Scientist: Which surface does this minibinder cover? The target is a DUF985 domain-containing protein from Bdelloidea.

Target sequence: MLTDLFPNKPQLAYNYLHSLDYTDDLHILVEGDSVDYYLFYDDGHVEHKILGHDYTAGEVPVITSPGTIASKALKLRHGKHGFAFIISVLTPEWSCDRCNIGAGQSFLDKYVGKEEWCTEEFLKELIGPNWKDNQIIHNQHAQ

Starting binder: MSLRDAIQLLFDNDYDNVQVEVLSDGNLSIFIVKTSDEIIAMLSFTDEDGEGVKFTYQKKDVDDADELIELLLLSDDSSDDKFDFLEELLSN

The predicted pose of the binder on its target:
């Protein structure tokens, strides 16, 4: 159950910050509004991409994230549909044991300032309810 | 393609490396993973008190897509508006 930090604002428009050990992940937008993807790599670089079908606006139809070395968060963009329907291809297959949800202060220390959008407030927004105080919390399995 | 078509493909073609995800601006989000061992389906929405709620269904040997769809529609923590949206996604 996600109870919590956002009682008055349903946050169904996010897939909050997470990573998959070993599993590469390929995302395809089937239908709906475009989606912001924020990727964070072990070597310290970051990416912002938009999954969508407006190619003249720089949106891309497919986004990948490599397993282990990348974390990502998704945020639905405003549009006429109000939803995004995404299919993902995973190799190897998904496993609860390989899913890492959330982050804490060390994530902020590493990525704040890497790009102009990497503010403390926004990175906390992408973590959402899954803040980890020094990685002590082990209760999140959903992704 | 509709959400129903996508779920049907998971069962018809025995895809074991695929997930389906729906993000939404305030109704309900959906996450379905098919692996070689099981189906995991999660629905997230906001309850009447404004709290986020997640249902998780996890079953080995799910017989077919209709069984999974029926379970998603029959969740007892859902509100009518959330399942109107789900029905639209399934039929779209």
């Amino acid at each position: 159950m996600l109870t919590d930090l956002f009682p008055n604002k349903p946050q169904l428009a996010y897939n909050y910050l997470h990573s998959l050990d070993y599993t590469d992940d390929l995302h395809i937008l089937v239908e709906g509004d475009s989606v912001d993807y924020y990727l964070f790599y072990d070597d310290g670089h970051v990416e912002h991409k938009i999954l969508g079908h407006d190619y003249t606006a720089g949106e891309v139809p497919v986004i990948t994230s490599p397993g282990t070395i990348a974390s990502k968060a998704l945020k639905l963009r405003h549009g006429k549909h109000g939803f995004a329907f995404i299919i993902s291809v995973l190799t190897p297959e998904w496993s609860c044991d390989r899913c890492n949800i959330g982050a804490g202060q060390s994530f902020l220390d590493k990525y704040v300032g890497k790009e102009e959008w990497c503010t403390e407030e926004f990175l906390k927004e992408l973590i959402g309810p899954n803040w980890k105080d020094n990685q002590i919390i082990h209760n999140q399995h959903a992704q | 393609m509709s959400l129903r078509d996508a779920i049907q493909l998971l069962f018809d073609n025995d895809y074991d490396n695929v997930q389906v995800e729906v993000l939404s601006d305030g109704n309900l989000s959906i996450f379905i993973v098919k692996t070689s061992d099981e189906i995991i389906a999660m629905l997230s929405f906001t309850d009447e008190d404004g709290e986020g709620v997640k249902f998780t269904y996890q079953k080995k040997d799910v017989d077919d897509a209709d069984e999974l769809i029926e379970l998603l529609l029959l969740s007892d923590d859902s509100s009518d508006d959330k399942f109107d949206f789900l029905e639209e996604l399934l039929s779209n």

Colleague: It covers a sheet edge, pairing its first strand with the target's backbone from Ala84 to Leu90. Alongside lie the target's hydrophobic Phe83, Phe85 and Ile87, and loops carrying Leu12, Asn15, Glu93 and Trp94. Every structure and outcome here is computed, and none rests on a binding measurement. Each step is compared with the reference, the best design so far.

Scientist: What does S36H+E51Q+K54M do?

Colleague: It is predicted to be very damaging. The binder's loop residue Ser36 hydrogen-bonds to target Glu93 through both backbone and side chain, whereas histidine only grazes it. Positions 51 and 54, on the fourth strand, have no lasting contact before or after, so the lost bonds are the likeliest cause.

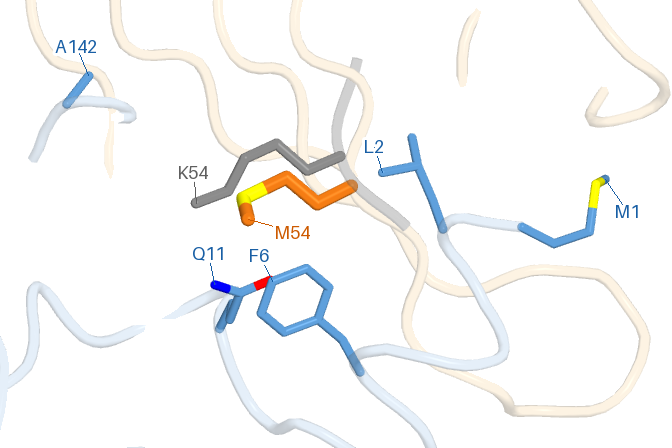
K54M, with the old side chain gray, the new one orange, and target residues including Phe6, Gln11 and Ala142 blue. Throughout, dashed lines are the polar contacts of just the one model drawn; the text goes by what most predictions agree on, which may be fewer bonds.

Scientist: And T46F+L89Y?

Colleague: The modelled interaction gets much weaker. On the third strand, Phe46 trades threonine's contact with target Pro10 for Lys9 and Leu12. In the third helix, Tyr89 still meets target Phe83, but the binder's own Phe85 loses it. Either larger ring might disturb the fit.

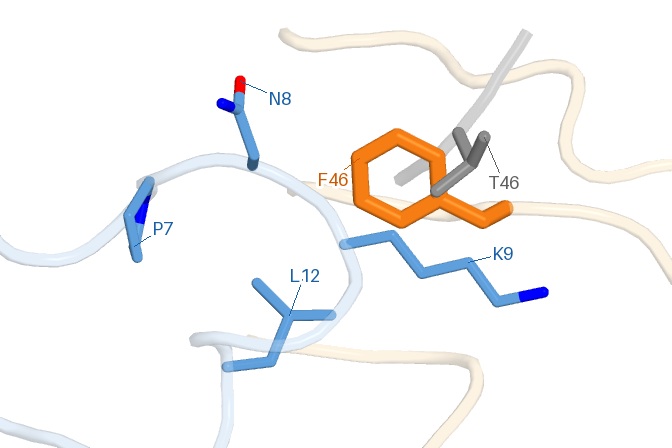
T46F by target Lys9 and Leu12, with the old binder laid onto the new pose.

Scientist: What about L3V+S24L+F45E?

Colleague: It is predicted to be tolerated, without gain. Val3 keeps leucine's contact with target Phe85, while Glu45 drops a faint one with Leu12. Leu24 loses serine's backbone bonds to target Leu12 and Ala13. The binder shifts, and new packing against target Tyr14, Val35 and Ile86 may compensate. The starting design remains the reference.

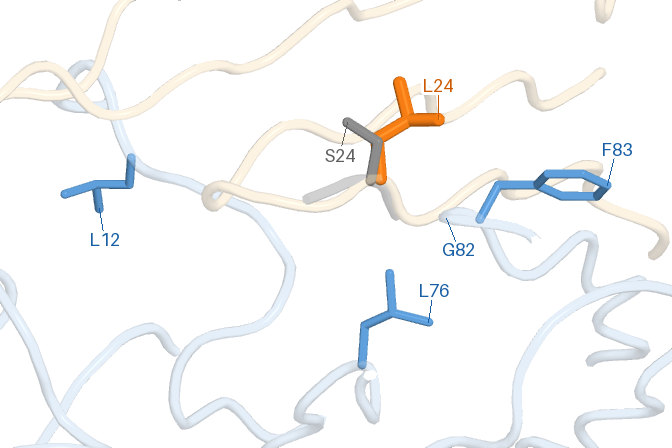
S24L with target Leu12, Leu76, Gly82 and Phe83.

Scientist: How does E21D+L28F+M42L fare?

Colleague: The calculation strongly disfavors it. Glu21, on the pairing strand, hydrogen-bonds to target Asn15; aspartate loses that bond, plausibly because it is shorter. Leu42 also gives up methionine's contact with target Gln143, position 28 stops brushing Leu12, and the binder moves, so the blame cannot be divided.

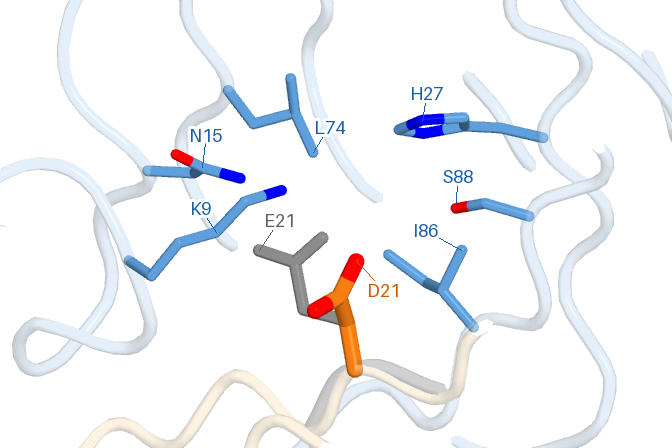
E21D with target Asn15, Ile86 and Ser88.

Scientist: What comes of V20L+K54E?

Colleague: This pair is predicted to stabilize the complex and is carried forward. Val20, on the first strand, rests against target Phe85, and the longer leucine reaches Ile87 too. Position 54 stays out of contact, so fuller hydrophobic coverage seems the better explanation, though neither mutation is tested alone.

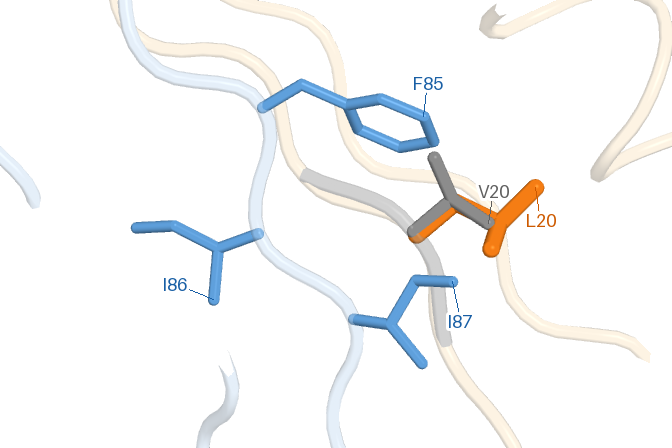
V20L beside target Phe85, Ile86 and Ile87.

Scientist: On that reference, what does S29F+T46F do?

Colleague: The binder is less likely to bind, by the model. Neither original residue steadily touches the target in this reference. Phe29, on the second strand, now meets target Asn15, and Phe46 meets Lys9 and Leu12, but binder Phe85 leaves target Phe83. Added contacts need not mean a better fit.

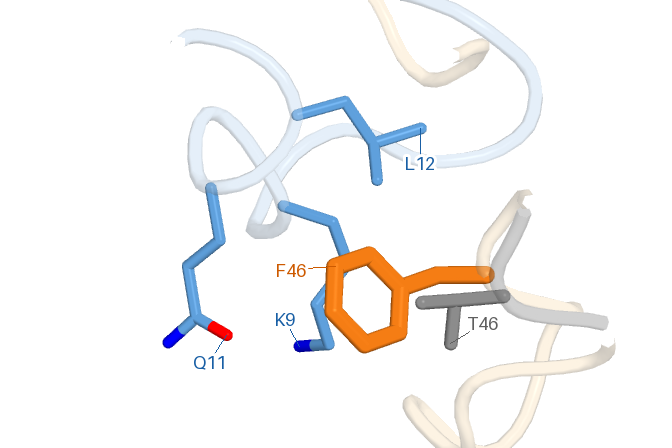
T46F near target Lys9, Gln11 and Leu12, with the old binder superimposed on the new pose.

Scientist: And the step D16S+V22I+T46I?

Colleague: It is predicted to be advantageous, and all three mutations join the reference. The loop residue Asp16 puts a negative charge near target Glu93; serine replaces that with a hydrogen bond. Ile22 stays on target Phe85 with an extra carbon, and Ile46 gains packing against Leu12. Each is chemically sensible, and any could contribute.

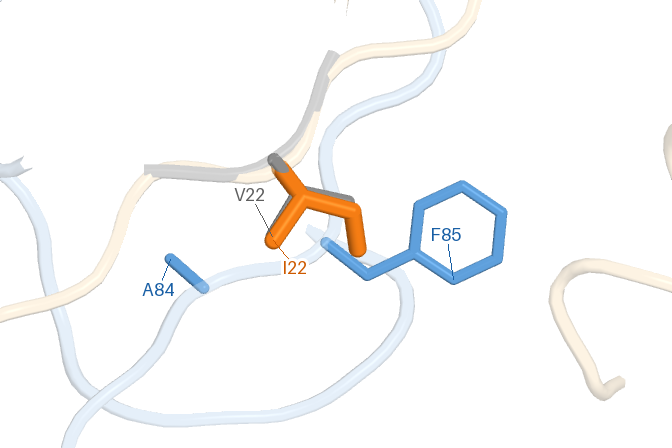
V22I beside target Ala84 and Phe85.

Scientist: What happens with G26E+S44E?

Colleague: The modelled interaction is essentially unchanged, so neither is kept. Glu26, in a loop, skims target Leu12 as glycine does, and also Gly82. Glu44 lies against Leu12 more fully than serine, but a charged side chain probably offers a leucine little.

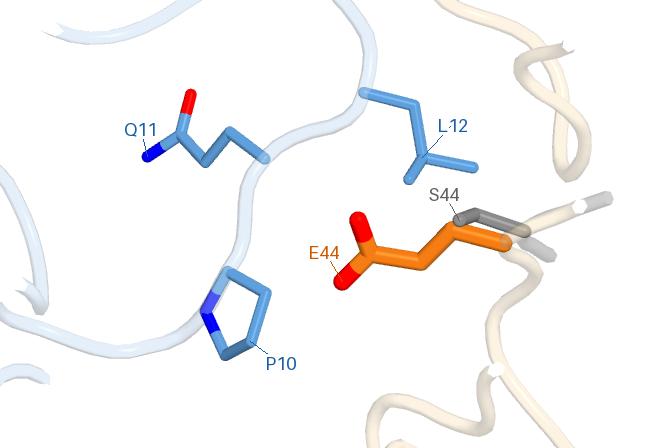
S44E with target Pro10, Gln11 and Leu12.

Scientist: How about I22V+I46F?

Colleague: That is predicted to destabilize the complex. Position 22 still sits on target Phe85 and position 46 on Leu12, so the contacts don't explain the decline. Phenylalanine at 46 is, however, shared with two earlier setbacks.

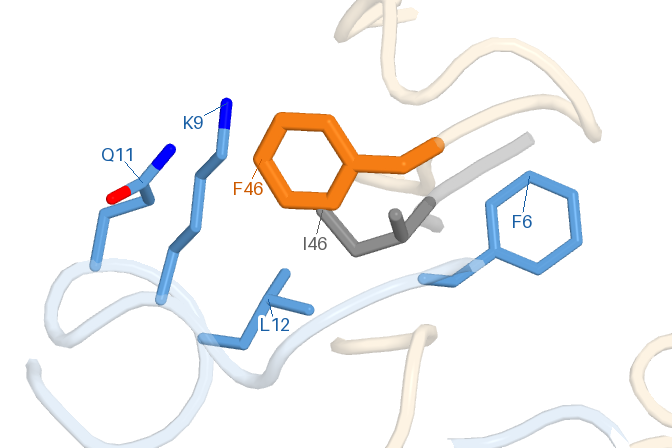
I46F with target Phe6, Lys9, Gln11 and Leu12.

Scientist: What does L23F+F31Y give?

Colleague: It is disfavored by the calculation. Leu23, on the first strand, nestles against target Ala13 and Leu74. Phenylalanine adds Tyr14, Val35, Leu76 and Ile86, yet the binder's neighboring Ser24 loses its backbone bond to Ala13. The ring may crowd the pairing. Position 31 only brushes target Trp94 either way.

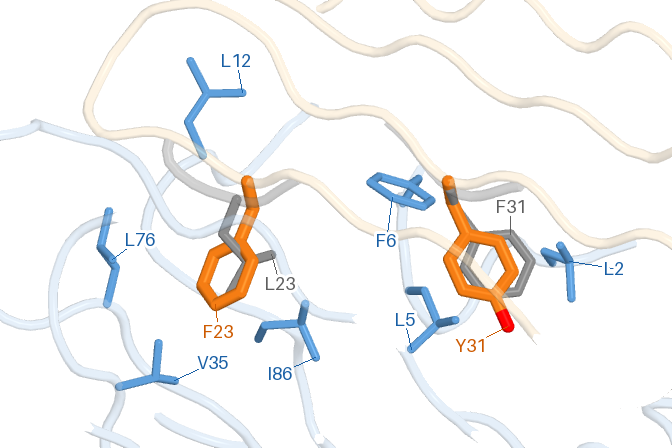
L23F+F31Y with target residues including Leu12, Val35, Leu76 and Ile86.

Scientist: And L3F+I22V+M42Q?

Colleague: These are predicted to be tolerated, leaving the reference as it is. Positions 3 and 22 both keep target Phe85, and 42 has no persistent contact as either residue. That aromatic patch seems to accept hydrophobic partners of different sizes.

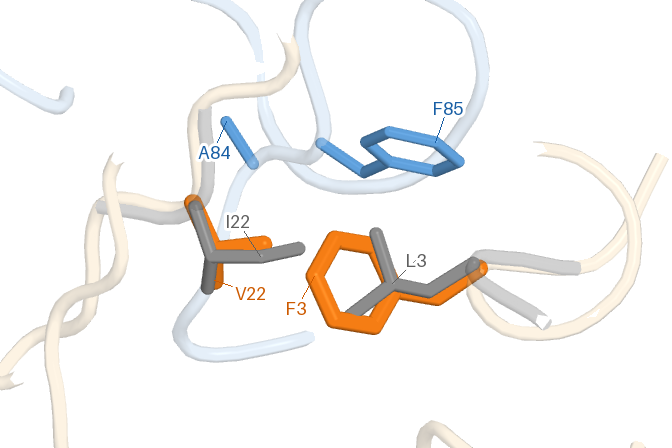
I22V and L3F around target Ala84 and Phe85.

Scientist: What follows from V18W+D25Q+N27L?

Colleague: The design is far less likely to bind, by the model. Positions 18 and 27 remain marginal contacts. In its loop, Gln25 keeps target Gly82 and adds packing and a hydrogen bond to Leu76. But the binder shifts, losing Ser16's bond to target Glu93 and packing against Phe83, which may outweigh the local gain.

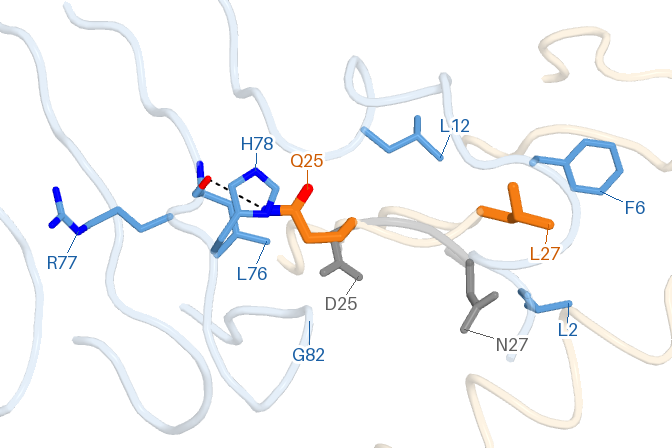
D25Q and N27L with target residues including Leu12, Leu76 and Gly82.

Scientist: How does I46F+L89Y compare?

Colleague: The modelled interaction gets weaker. Phe46 adds target Pro10 to the Leu12 contact, and position 89 hardly reaches target Phe83 either way. Binder Phe85 loses Phe83, as it does when these same rings enter the starting design, suggesting the combination fits poorly.

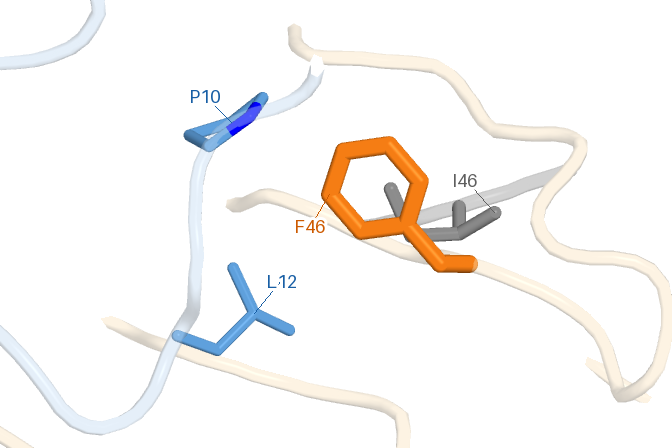
I46F beside target Pro10 and Leu12.

Scientist: What about L3V+Q19R+I46F?

Colleague: It is predicted to destabilize the complex greatly. Arg19 keeps glutamine's strand pairing with target Ser88, and adds a salt bridge to target Asp25 and hydrogen bonds to His27 and Ser88. Val3 retains target Phe85. However, the binder repositions and Phe46 leaves Leu12. Arginine's attractive bonds don't rescue the design, and its own effect remains unknown.

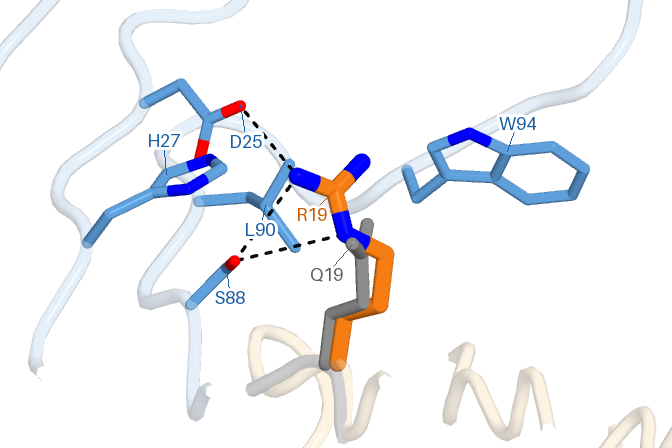
Q19R with target Asp25, His27, Ser88, Leu90 and Trp94.

Scientist: And V18T+I22V?

Colleague: The calculation has no clear preference, so the reference stands. Thr18, like valine, merely skirts the target strand, and Val22 holds target Phe85. Packing is lost at target Phe83 and gained at Ile87 and Glu93. Another neutral step containing I22V hints that phenylalanine is the problem in I22V+I46F.

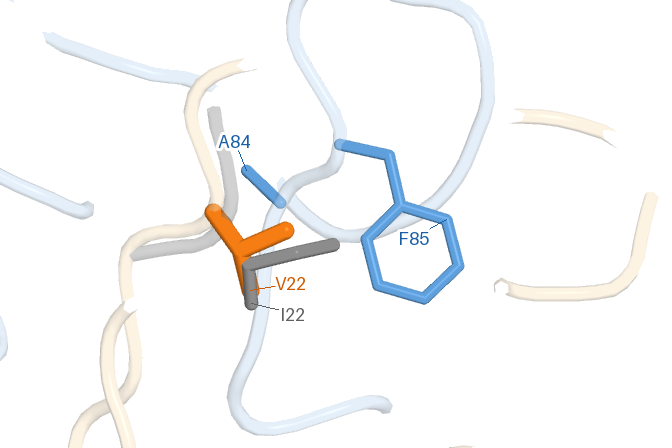
I22V next to target Ala84 and Phe85.

Scientist: What does L28A+M42Q+G52F do?

Colleague: The modelled interaction gets stronger, making this the reference. Gly52, on the fourth strand, has no side chain to offer, while phenylalanine settles against target Leu12. Position 28 still just grazes Leu12, and 42 stays clear. The new hydrophobic contact is the likely benefit, though it is not isolated. The gain comes despite losing Ser16's bond to target Glu93 and some packing on Phe83.

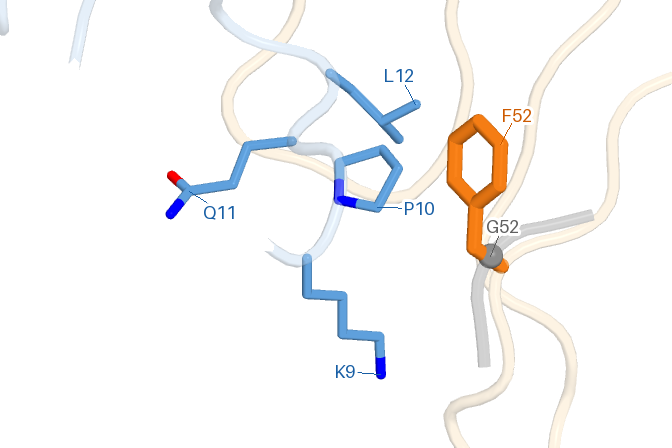
G52F with target Lys9, Pro10, Gln11 and Leu12.

Scientist: How does L3F+V33P turn out?

Colleague: It is predicted to be severely damaging. Phe3 keeps target Phe85, as in an earlier tolerated step. Val33 leans on target Trp94, but proline loses that contact, and the binder shifts. Proline lacks the backbone hydrogen used in sheet pairing and may distort the second strand, making it the main suspect.

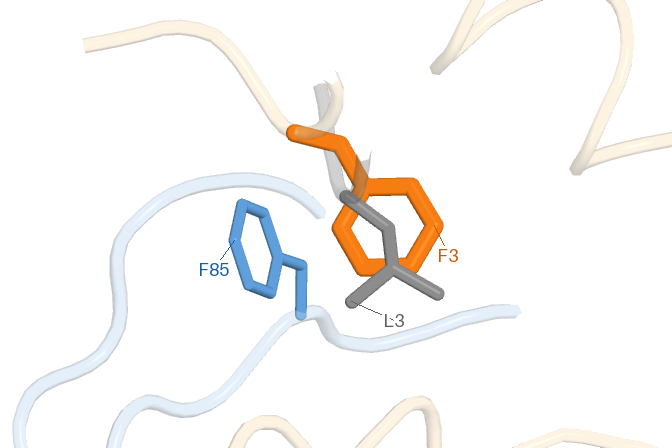
L3F beside target Phe85.

Scientist: And E21Q+L89Y?

Colleague: Binding becomes less likely, by the model. Gln21 preserves the hydrogen bonds to target Asn15 and Ile86 but loses glutamate's charge and its packing against Asn15. Tyr89 gains only a glancing contact with target Phe83. Either could be responsible, and the return of Ser16's bond to target Glu93 doesn't make up the difference.

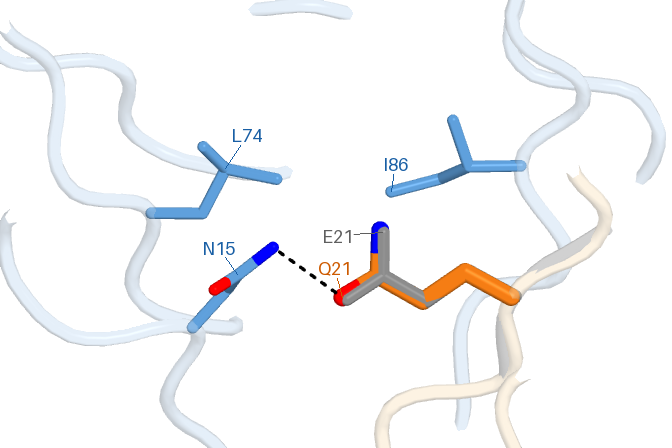
E21Q with target Asn15, Leu74 and Ile86.

Scientist: Which design is best overall?

Colleague: The one carrying D16S+V20L+V22I+L28A+M42Q+T46I+G52F+K54E. The calculation strongly favors it over the start and predicts its interface with confidence.

Final binder: MSLRDAIQLLFDNDYSNVQLEILSDGNASIFIVKTSDEIIAQLSFIDEDGEFVEFTYQKKDVDDADELIELLLLSDDSSDDKFDFLEELLSN

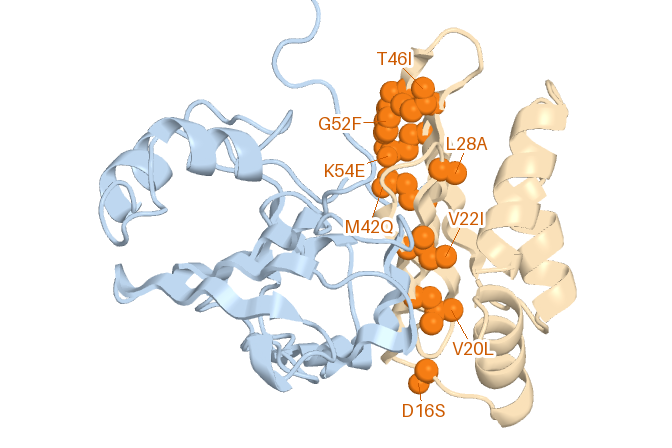
The final complex, with the target pale blue, the binder pale orange, and side chains that differ from the start as orange spheres.

Scientist: So what does this target want from a binder?

Colleague: The predictions favor a strand that extends its sheet, with binder positions 17, 19, 21, 23 and 25 bonding to the backbone of target Leu90, Ser88, Ile86, Ala84 and Gly82. They favor hydrophobic cover beside it: Leu20 spanning target Phe85 and Ile87, with some freedom of size at 3 and 22. Target Leu12 appears to suit nonpolar partners, with Ile46 and Phe52 each arriving in a favored step, while binder Val33 and Ile40 cover Trp94. For polar contacts, the preferred designs keep Glu21 against target Asn15 and Ser36 against Glu93, with uncharged serine at nearby position 16.

The predictions lean against phenylalanine at 23 or 46, tyrosine at 89, proline at 33, histidine at 36, and aspartate or glutamine at 21. Those warnings are inferences, since each mutation comes with others. Above all, extra contacts seem to be a poor bargain when they displace the binder or loosen its backbone pairing.